User: The target is a ricin B lectin domain-containing protein from Neoptera.

Target sequence: MPYFYIQNIEIELVLDLKEAEDEGEDEVLMYPYHGGPNQLWEYKDGMIYSKHNGLVLDLNVETGNVSTHEAHGGPNQKWHFDEDGTIRSDVEDLVLDISEGRIEPGTRVIGYSKHGGPNQIFRMVTVDEE

Starting nanobody, numbered sequentially rather than by an antibody scheme: EVQLVESGGGLVQPGGSLRLSCTASGMDISSRQVGWYRQAPGNQRELAATITSKGRIYYADSVKGRFTISRDKNTVYLQMNSLKPEDTAVYYCHLVDERGIFTGVSYWGQGTQVTVSS

Computed backbone of the complex, before any changes:
């Protein structure tokens, strides 16, 4: 499968992996596209792999935060690109969500109950390989 | 086939101005995501400015207040004022071709060189 970036349809920022500075967790944020590997993903076996570090999108069921972790295939690492533009977790049908509907760069991405608002609607943009 | 053509680059003194233009052949870009990106030698490509399909504008912090992105018909412009040596880079036009409501493909132009000589 080709790499793609995941762009919110309303604000057109993209999912961006920011590595933790210290012992903390990596963060998944909304940021302007620049084409770096930390903004590129591939879909395999129901999981979304980062080109940057090879880890998968992971929903923390206790906090709702989305980060990256080593793949284990549990429901909190399984995602579906639904035809309505939501990206749905196997965990209680939570979807990727821009926290609090914020529009500024650096806003966190979380798992949240589906409501279909613009902060939960994304598109996949395929990038050309060089 | 979509092709993006940048123009307007050149050599300029610090404090000077340049206006870049980007046009697309074979596609109407008046309502699409378009933007300007730049890459200095040895660096990763970075955003300069972008216009979303809904007209929202984003600027890199390093260019806010000095650069202005605009669109007129099928041309996107980057007005660059108060240029600094660190603005020296190849400037690329970027376009997203929306293939479905939830899918798209991105395209890059060939680039135009901007050199701010101290």
């Amino acid at each position: 499968m080709p790499y793609f970036y995941i762009q919110n349809i309303e604000i057109e920022l993209v999912l961006d992996l920011k590595e933790a500075e210290d012992e903390g967790e990596d963060e998944v944020l909304m940021y302007p596209y620049h084409g770096g590997p930390n903004q590129l993903w591939e879909y395999k076996d129901g999981m979304i792999y980062s080109k940057h570090n090879g880890l998968v999108l992971d929903l923390n069921v206790e906090t709702g935060n989305v980060s990256t972790h080593e793949a284990h295939g549990g429901p909190n690492q399984k995602w579906h690109f639904d035809e309505d533009g939501t990206i749905r977790s196997d965990v209680e049908d939570l979807v990727l969500d821009i926290s609090e509907g914020r529009i500024e760069p650096g806003t966190r991405v979380i798992g949240y109950s589906k409501h279909g608002g613009p902060n939960q609607i994304f598109r996949m943009v395929t990038v050309d390989e060089e | 086939e979509v092709q993006l053509v940048e123009s307007g680059g050149g050599l300029v003194q610090p404090g000077g101005s340049l206006r870049l233009s980007c046009t697309a052949s074979g596609m109407d870009i008046s309502s699409r995501q378009v933007g300007w990106y730049r890459q200095a030698p040895g660096n990763q490509r970075e955003l300069a400015a972008t216009i979303t399909s809904k007209g929202r504008i984003y600027y890199a912090d390093s260019v806010k207040g000095r650069f202005t992105i605009s669109r007129d018909k099928n041309t996107v412009y980057l007005q660059m004022n108060s240029l600094k040596p660190e603005d020296t880079a190849v400037y690329y036009c970027h376009l997203v071709d929306e293939r479905g409501i939830f899918t798209g493909v991105s395209y890059w132009g060939q680039g135009t060189q901007v050199t701010v000589s101290s």

Reply: Every structure and effect on binding described here comes from computational prediction, not laboratory measurement.

User: In the nanobody's CDR3, H94 rests against the target's Y33. Does H94F do anything to binding?

Reply: Yes, it is predicted to weaken it, so the starting design remains the parent sequence. The candidate has no reliable placement on the target, leaving no new contacts to read. Phenylalanine keeps a ring, so histidine's smaller size or polar nitrogens may be what matters.

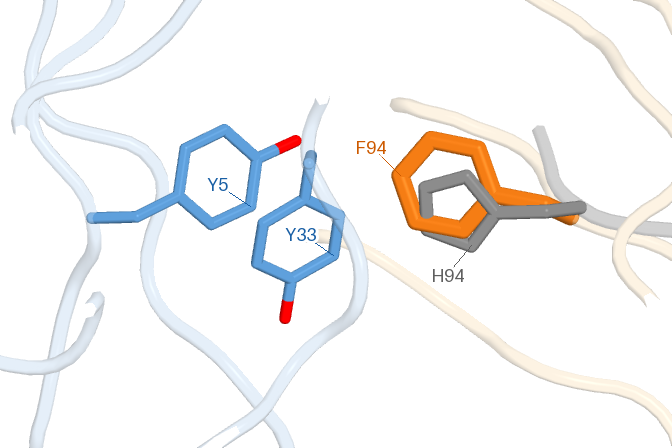
H94F near target Y5 and Y33, with the old side chain in gray, the new one in orange and target residues in blue. Only one of the repeated predictions is pictured each time, with dashes for its possible hydrogen bonds; the description keeps to bonds found in a majority of the models.

User: Binder T52 in CDR2 touches target E12, I101 grazes target I9 and R123, and S106 shares a backbone hydrogen bond with target T126. Would a candidate with T52D, I101F and S106M beat the parent sequence?

Reply: Probably not; it is predicted to fall far short and is dropped. No dependable complex emerges. Aspartate beside the target's E12 could bring charge repulsion, but the three mutations cannot be separated here.

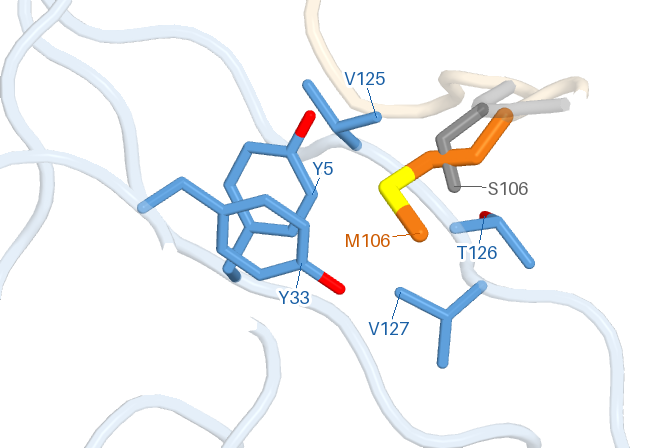
S106M, overlaid on the parent's pose, near target Y33 and T126.

User: Suppose I introduce T52S and E98P. Binder T52 touches target E12, while E98 in CDR3 sits near that same acid and forms a salt bridge with target R123. What happens to binding?

Reply: Predicted binding decreases, and the parent sequence stays. Serine keeps the contact with E12, but proline only brushes R123. Losing the salt bridge is a plausible cause, though neither mutation is tested alone.

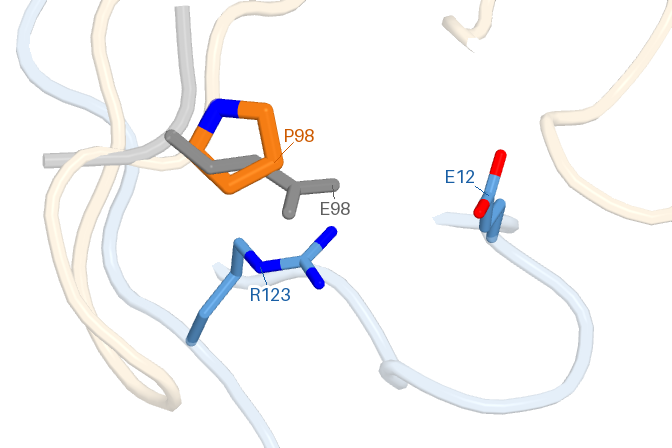
E98P beside target E12 and R123.

User: Binder F102 lies against target E83, D84, G85, I121 and R123, and its backbone bonds to target M124. Does F102P affect binding when combined with E98Y at the salt bridge and I101F at the lightly touching position next door?

Reply: Yes, the combination weakens predicted binding greatly and is discarded. Its position on the target is uncertain. Proline lacks the amide hydrogen used in backbone pairing, and tyrosine lacks the charge for a salt bridge, so either could contribute.

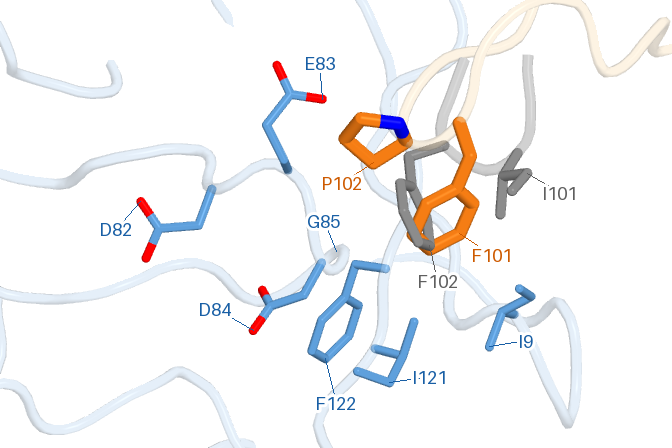
F102P and I101F near target I9, E83, G85 and I121.

User: V96 in the binder's CDR3 sits against target V125. If V96A were built, would it outperform the parent sequence?

Reply: Probably not; it is computed to be far worse, so valine stays. No convincing binding arrangement appears. Alanine removes two methyl groups, which suggests that this small hydrophobic contact, or the support valine gives the loop, is important.

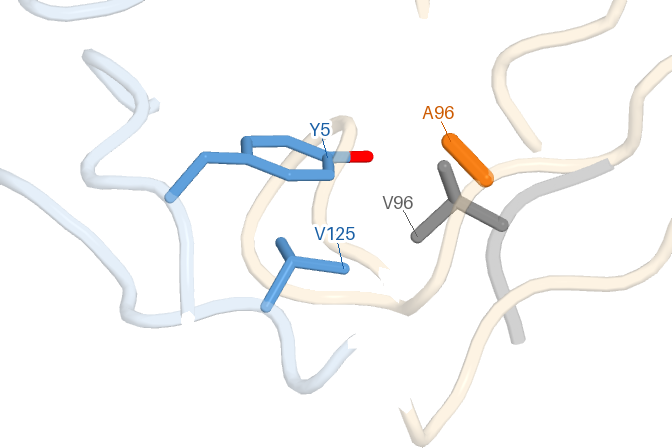
V96A, overlaid on the parent's pose, beside target Y5 and V125.

User: Say I combine R56L, V96A and F102H. Binder R56 in CDR2 skims target E10, I11 and I103, V96 meets target V125, and F102 covers the patch around target G85. What happens?

Reply: Expected binding drops sharply, and none of the mutations is kept. The nanobody cannot be placed with confidence. V96A does that by itself, so this says little about the other two.

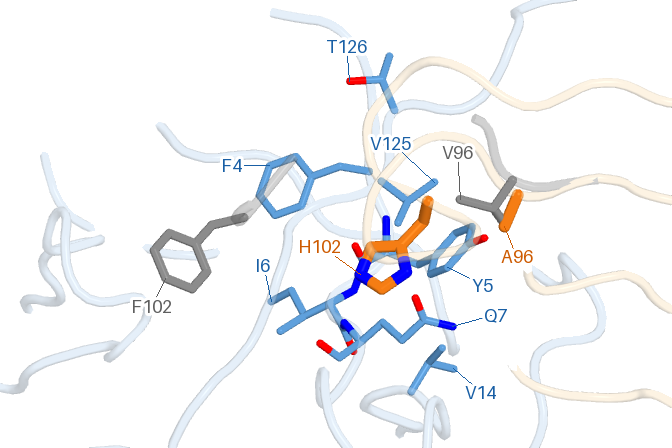
F102H and V96A, overlaid on the parent's pose, with target Y5, Q7 and V125.

User: Binder I101 only grazes target I9 and R123, and S106 holds target T126 through its backbone. Do I101F and S106E together change binding?

Reply: Yes, they are predicted to strengthen it, and this candidate becomes the parent sequence. E106 keeps the backbone bond, adds hydrogen bonds to target Y33 and the backbone of D128, and lies against Y33, V127 and D128. F101 hardly touches target R123, and binder L47 loses contact with target P32. Glutamate's reach and hydrogen-bonding carboxylate look like the main benefit, although the mutations arrive together.

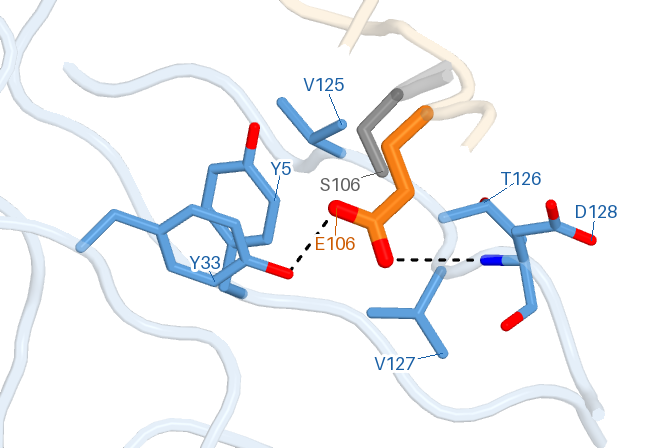
S106E among target Y33, T126, V127 and D128.

User: Binder G104 pairs its backbone with target M124 and T126. T103 lightly touches target R123 and M124, and Y107 brushes target D128. Would T103V, G104T and Y107W beat the new parent sequence?

Reply: Probably not; the prediction is far worse, and the parent sequence holds. The nanobody shifts: T104 pairs with target T126 and D128 and touches Y5 and V125, while V103 makes only glancing contacts and W107 no steady ones. Binder Q33 and L47 gain contacts, but Y37 and H94 stop resting on target Y33, and K54 loses a salt bridge to target E10. A side chain at 104 may push the backbone pairing out of register.

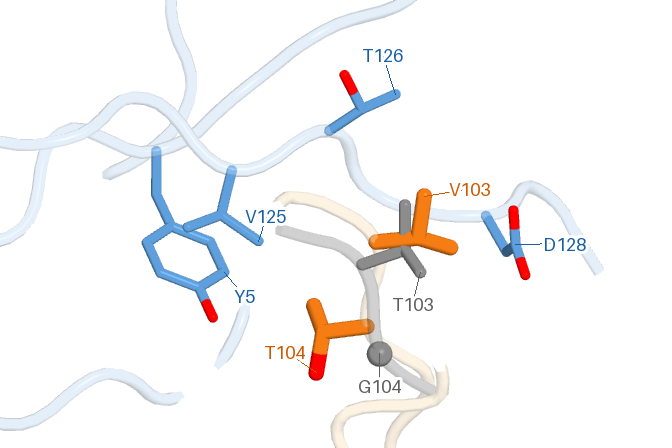
G104T and T103V near target V125, T126 and D128, with the old binder overlaid on the new pose.

User: Suppose I introduce E98Y, T103D and E106N. Binder E98 pairs with target R123, T103 has little contact, and E106 engages target Y33 and T126 through D128. What happens to binding?

Reply: It falls steeply in the prediction, so the candidate is set aside. There is no trustworthy complex to inspect. Removing both interacting glutamates is a likely cause, though the new aspartate may contribute.

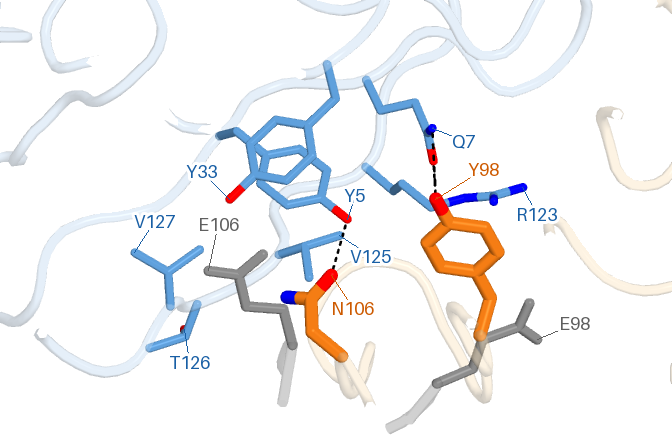
E106N and E98Y with target Y33, R123 and T126.

User: Do E98Y, F102G and E106S alter binding? They replace those same glutamates, plus the binder ring that lies on target E83, D84, G85 and I121.

Reply: Yes, modelled binding is much weaker, and the parent sequence is unchanged. No clear pose results. Serine at 106 is tolerated in the starting design, so the lost salt bridge, the missing ring or glycine's flexibility probably adds to the damage.

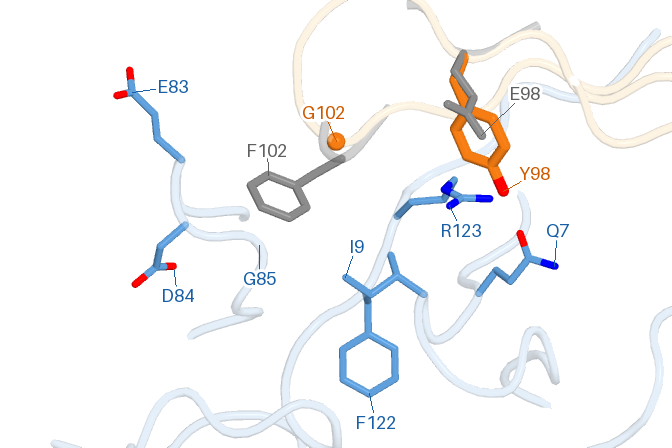
F102G and E98Y, overlaid on the parent's pose, near target E83, G85 and R123.

User: Would E106K alone, replacing the binder side chain that hydrogen-bonds to target Y33, beat the parent sequence?

Reply: Probably not; it is expected to bind far less well, and glutamate stays. The candidate finds no reliable placement. Lysine cannot accept hydrogen bonds as glutamate does, but since serine is tolerated, its length or positive charge probably also fits poorly.

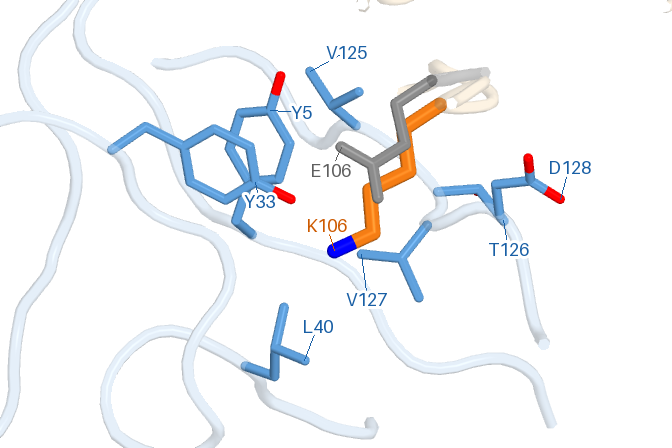
E106K, overlaid on the parent's pose, near target Y33, V127 and D128.

User: Binder Q33 in CDR1 now only grazes target Q7, E12 and R123. S53 in CDR2 hydrogen-bonds to target E12, and F102 covers the patch around target G85. What happens with Q33E, S53W and F102V?

Reply: Predicted binding increases, and all three enter the parent sequence. E33 forms a salt bridge with target R123. W53 lies against target I9 and hydrogen-bonds to its backbone. V102 keeps the backbone bond to target M124 and touches G85 and F122. Charge pairing, added hydrophobic contact and valine's preference for extended backbones could each help, but their shares are unknown.

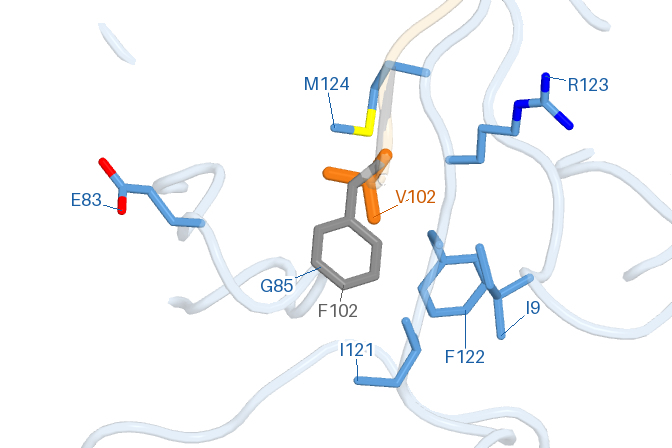
F102V among target G85, F122 and M124.

User: Binder E33 now pairs with target R123. Does E33V make any difference?

Reply: Yes, it greatly weakens computed binding, so E33 is retained. No credible complex forms. Both glutamine and glutamate support a pose, which suggests that this spot needs a longer polar side chain, beyond any benefit from charge.

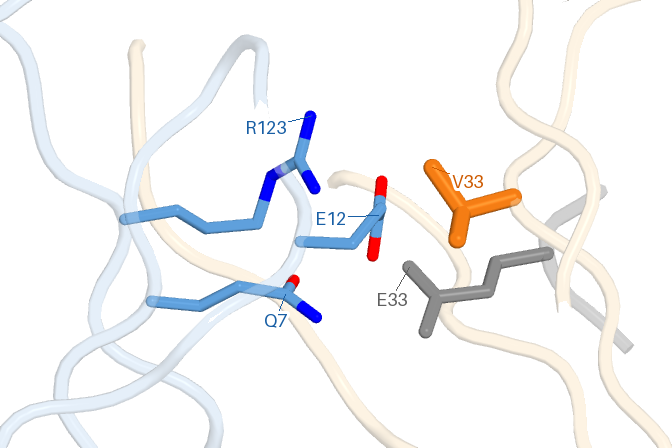
E33V beside target Q7, E12 and R123.

User: Binder T103 still makes only light contact with target R123 and M124. If T103W were built, would it beat the parent sequence?

Reply: Most likely, yes; it is predicted to bind better and becomes the parent sequence. W103 settles against target F4, F81 and M124, a hydrophobic patch that threonine seems too small to cover. Nearby, binder F101 gains contact with target E83, and V102 trades its packing against target F122 for M124.

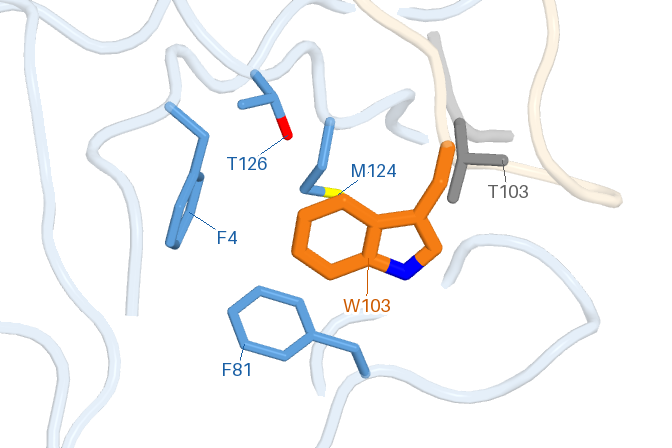
T103W with target F4, F81 and M124.

User: Say I introduce V102F and W103G, where the valine holds target M124 and the tryptophan covers that hydrophobic patch. What happens to binding?

Reply: It is predicted to decrease a great deal, so neither is kept. F102 reaches target F81 and M124, but the backbone bond at 102 is gone, G103 has no lasting contact, and binder E33 loses a hydrogen bond to target Q7. A neighbouring ring apparently cannot stand in for the tryptophan, and glycine may loosen the strand.

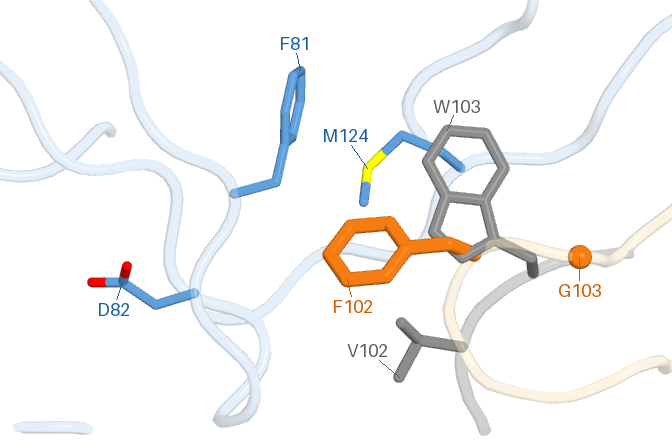
V102F and W103G near target F81 and M124, with the old binder overlaid on the new pose.

User: Binder G104 pairs with target M124 and T126, V105 skims target V125 and T126, and E106 contacts target Y33, T126 and V127. Do G104K, V105L and E106D affect binding?

Reply: Yes, they weaken it severely in the prediction and are dropped. The pose is too uncertain to interpret. Lysine may crowd the paired backbones, and aspartate may be too short to reach Y33, but neither effect is isolated.

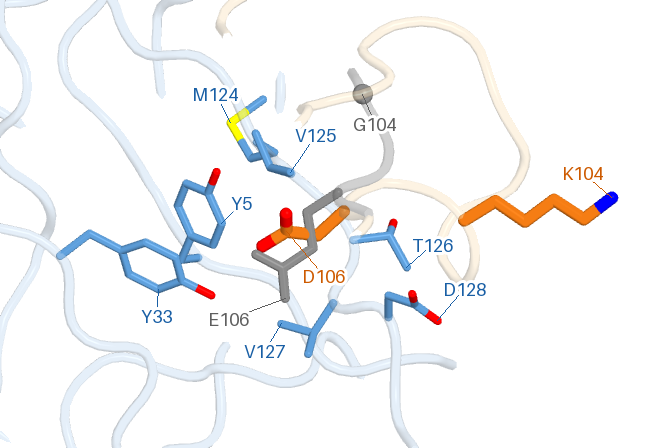
E106D and G104K, overlaid on the parent's pose, near target Y33, M124 and T126.

User: Binder R56 just brushes target E10, while E106 hydrogen-bonds to target Y33. Would R56L with E106H outperform the parent sequence?

Reply: Probably not; predicted binding falls far short, and the parent sequence stands. Again no dependable pose appears. Losing glutamate is the likelier cause, given its more extensive contacts, although R56L is never tested alone.

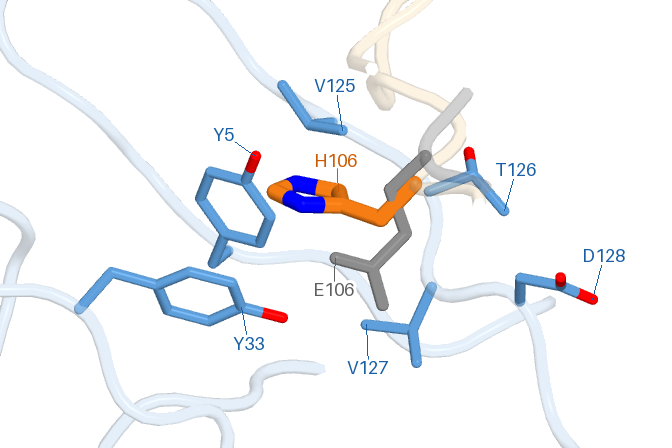
E106H, overlaid on the parent's pose, near target Y33, T126 and V127.

User: Which design comes out best overall?

Reply: The one carrying Q33E, S53W, I101F, F102V, T103W and S106E. It is predicted to bind far better than the start, with a confidently modelled interface.

Its sequence: EVQLVESGGGLVQPGGSLRLSCTASGMDISSREVGWYRQAPGNQRELAATITWKGRIYYADSVKGRFTISRDKNTVYLQMNSLKPEDTAVYYCHLVDERGFVWGVEYWGQGTQVTVSS

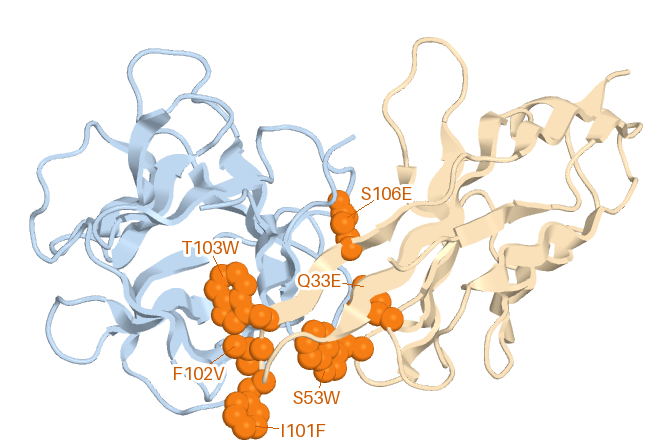
The whole final complex, with the target in pale blue, the binder in pale orange and side chains that differ from the start as orange spheres.

User: What does this target want from a binder?

Reply: The predictions favor a CDR3 whose backbone at 102, 104 and 106 pairs with the target strand at M124 and T126. Along that stretch, they favor a large aromatic at 103 for target F4, F81 and M124, glycine at 104, and glutamate at 106 for target Y33 and V127. Position 102 accommodates valine or, with threonine at 103, phenylalanine.

Around it, they favor valine at 96 against target V125, histidine at 94 against target Y33, and a long polar residue at 33, where glutamate meets target Q7 and R123. Tryptophan at 53 against target I9 and retaining glutamate at 98 also look useful, though that evidence comes only from combined mutations.

The clearest changes to avoid are phenylalanine at 94, alanine at 96, valine at 33 and lysine at 106. Less directly, the predictions also disfavor proline or glycine at 102, glycine at 103, threonine or lysine at 104, and other replacements for the glutamate at 106.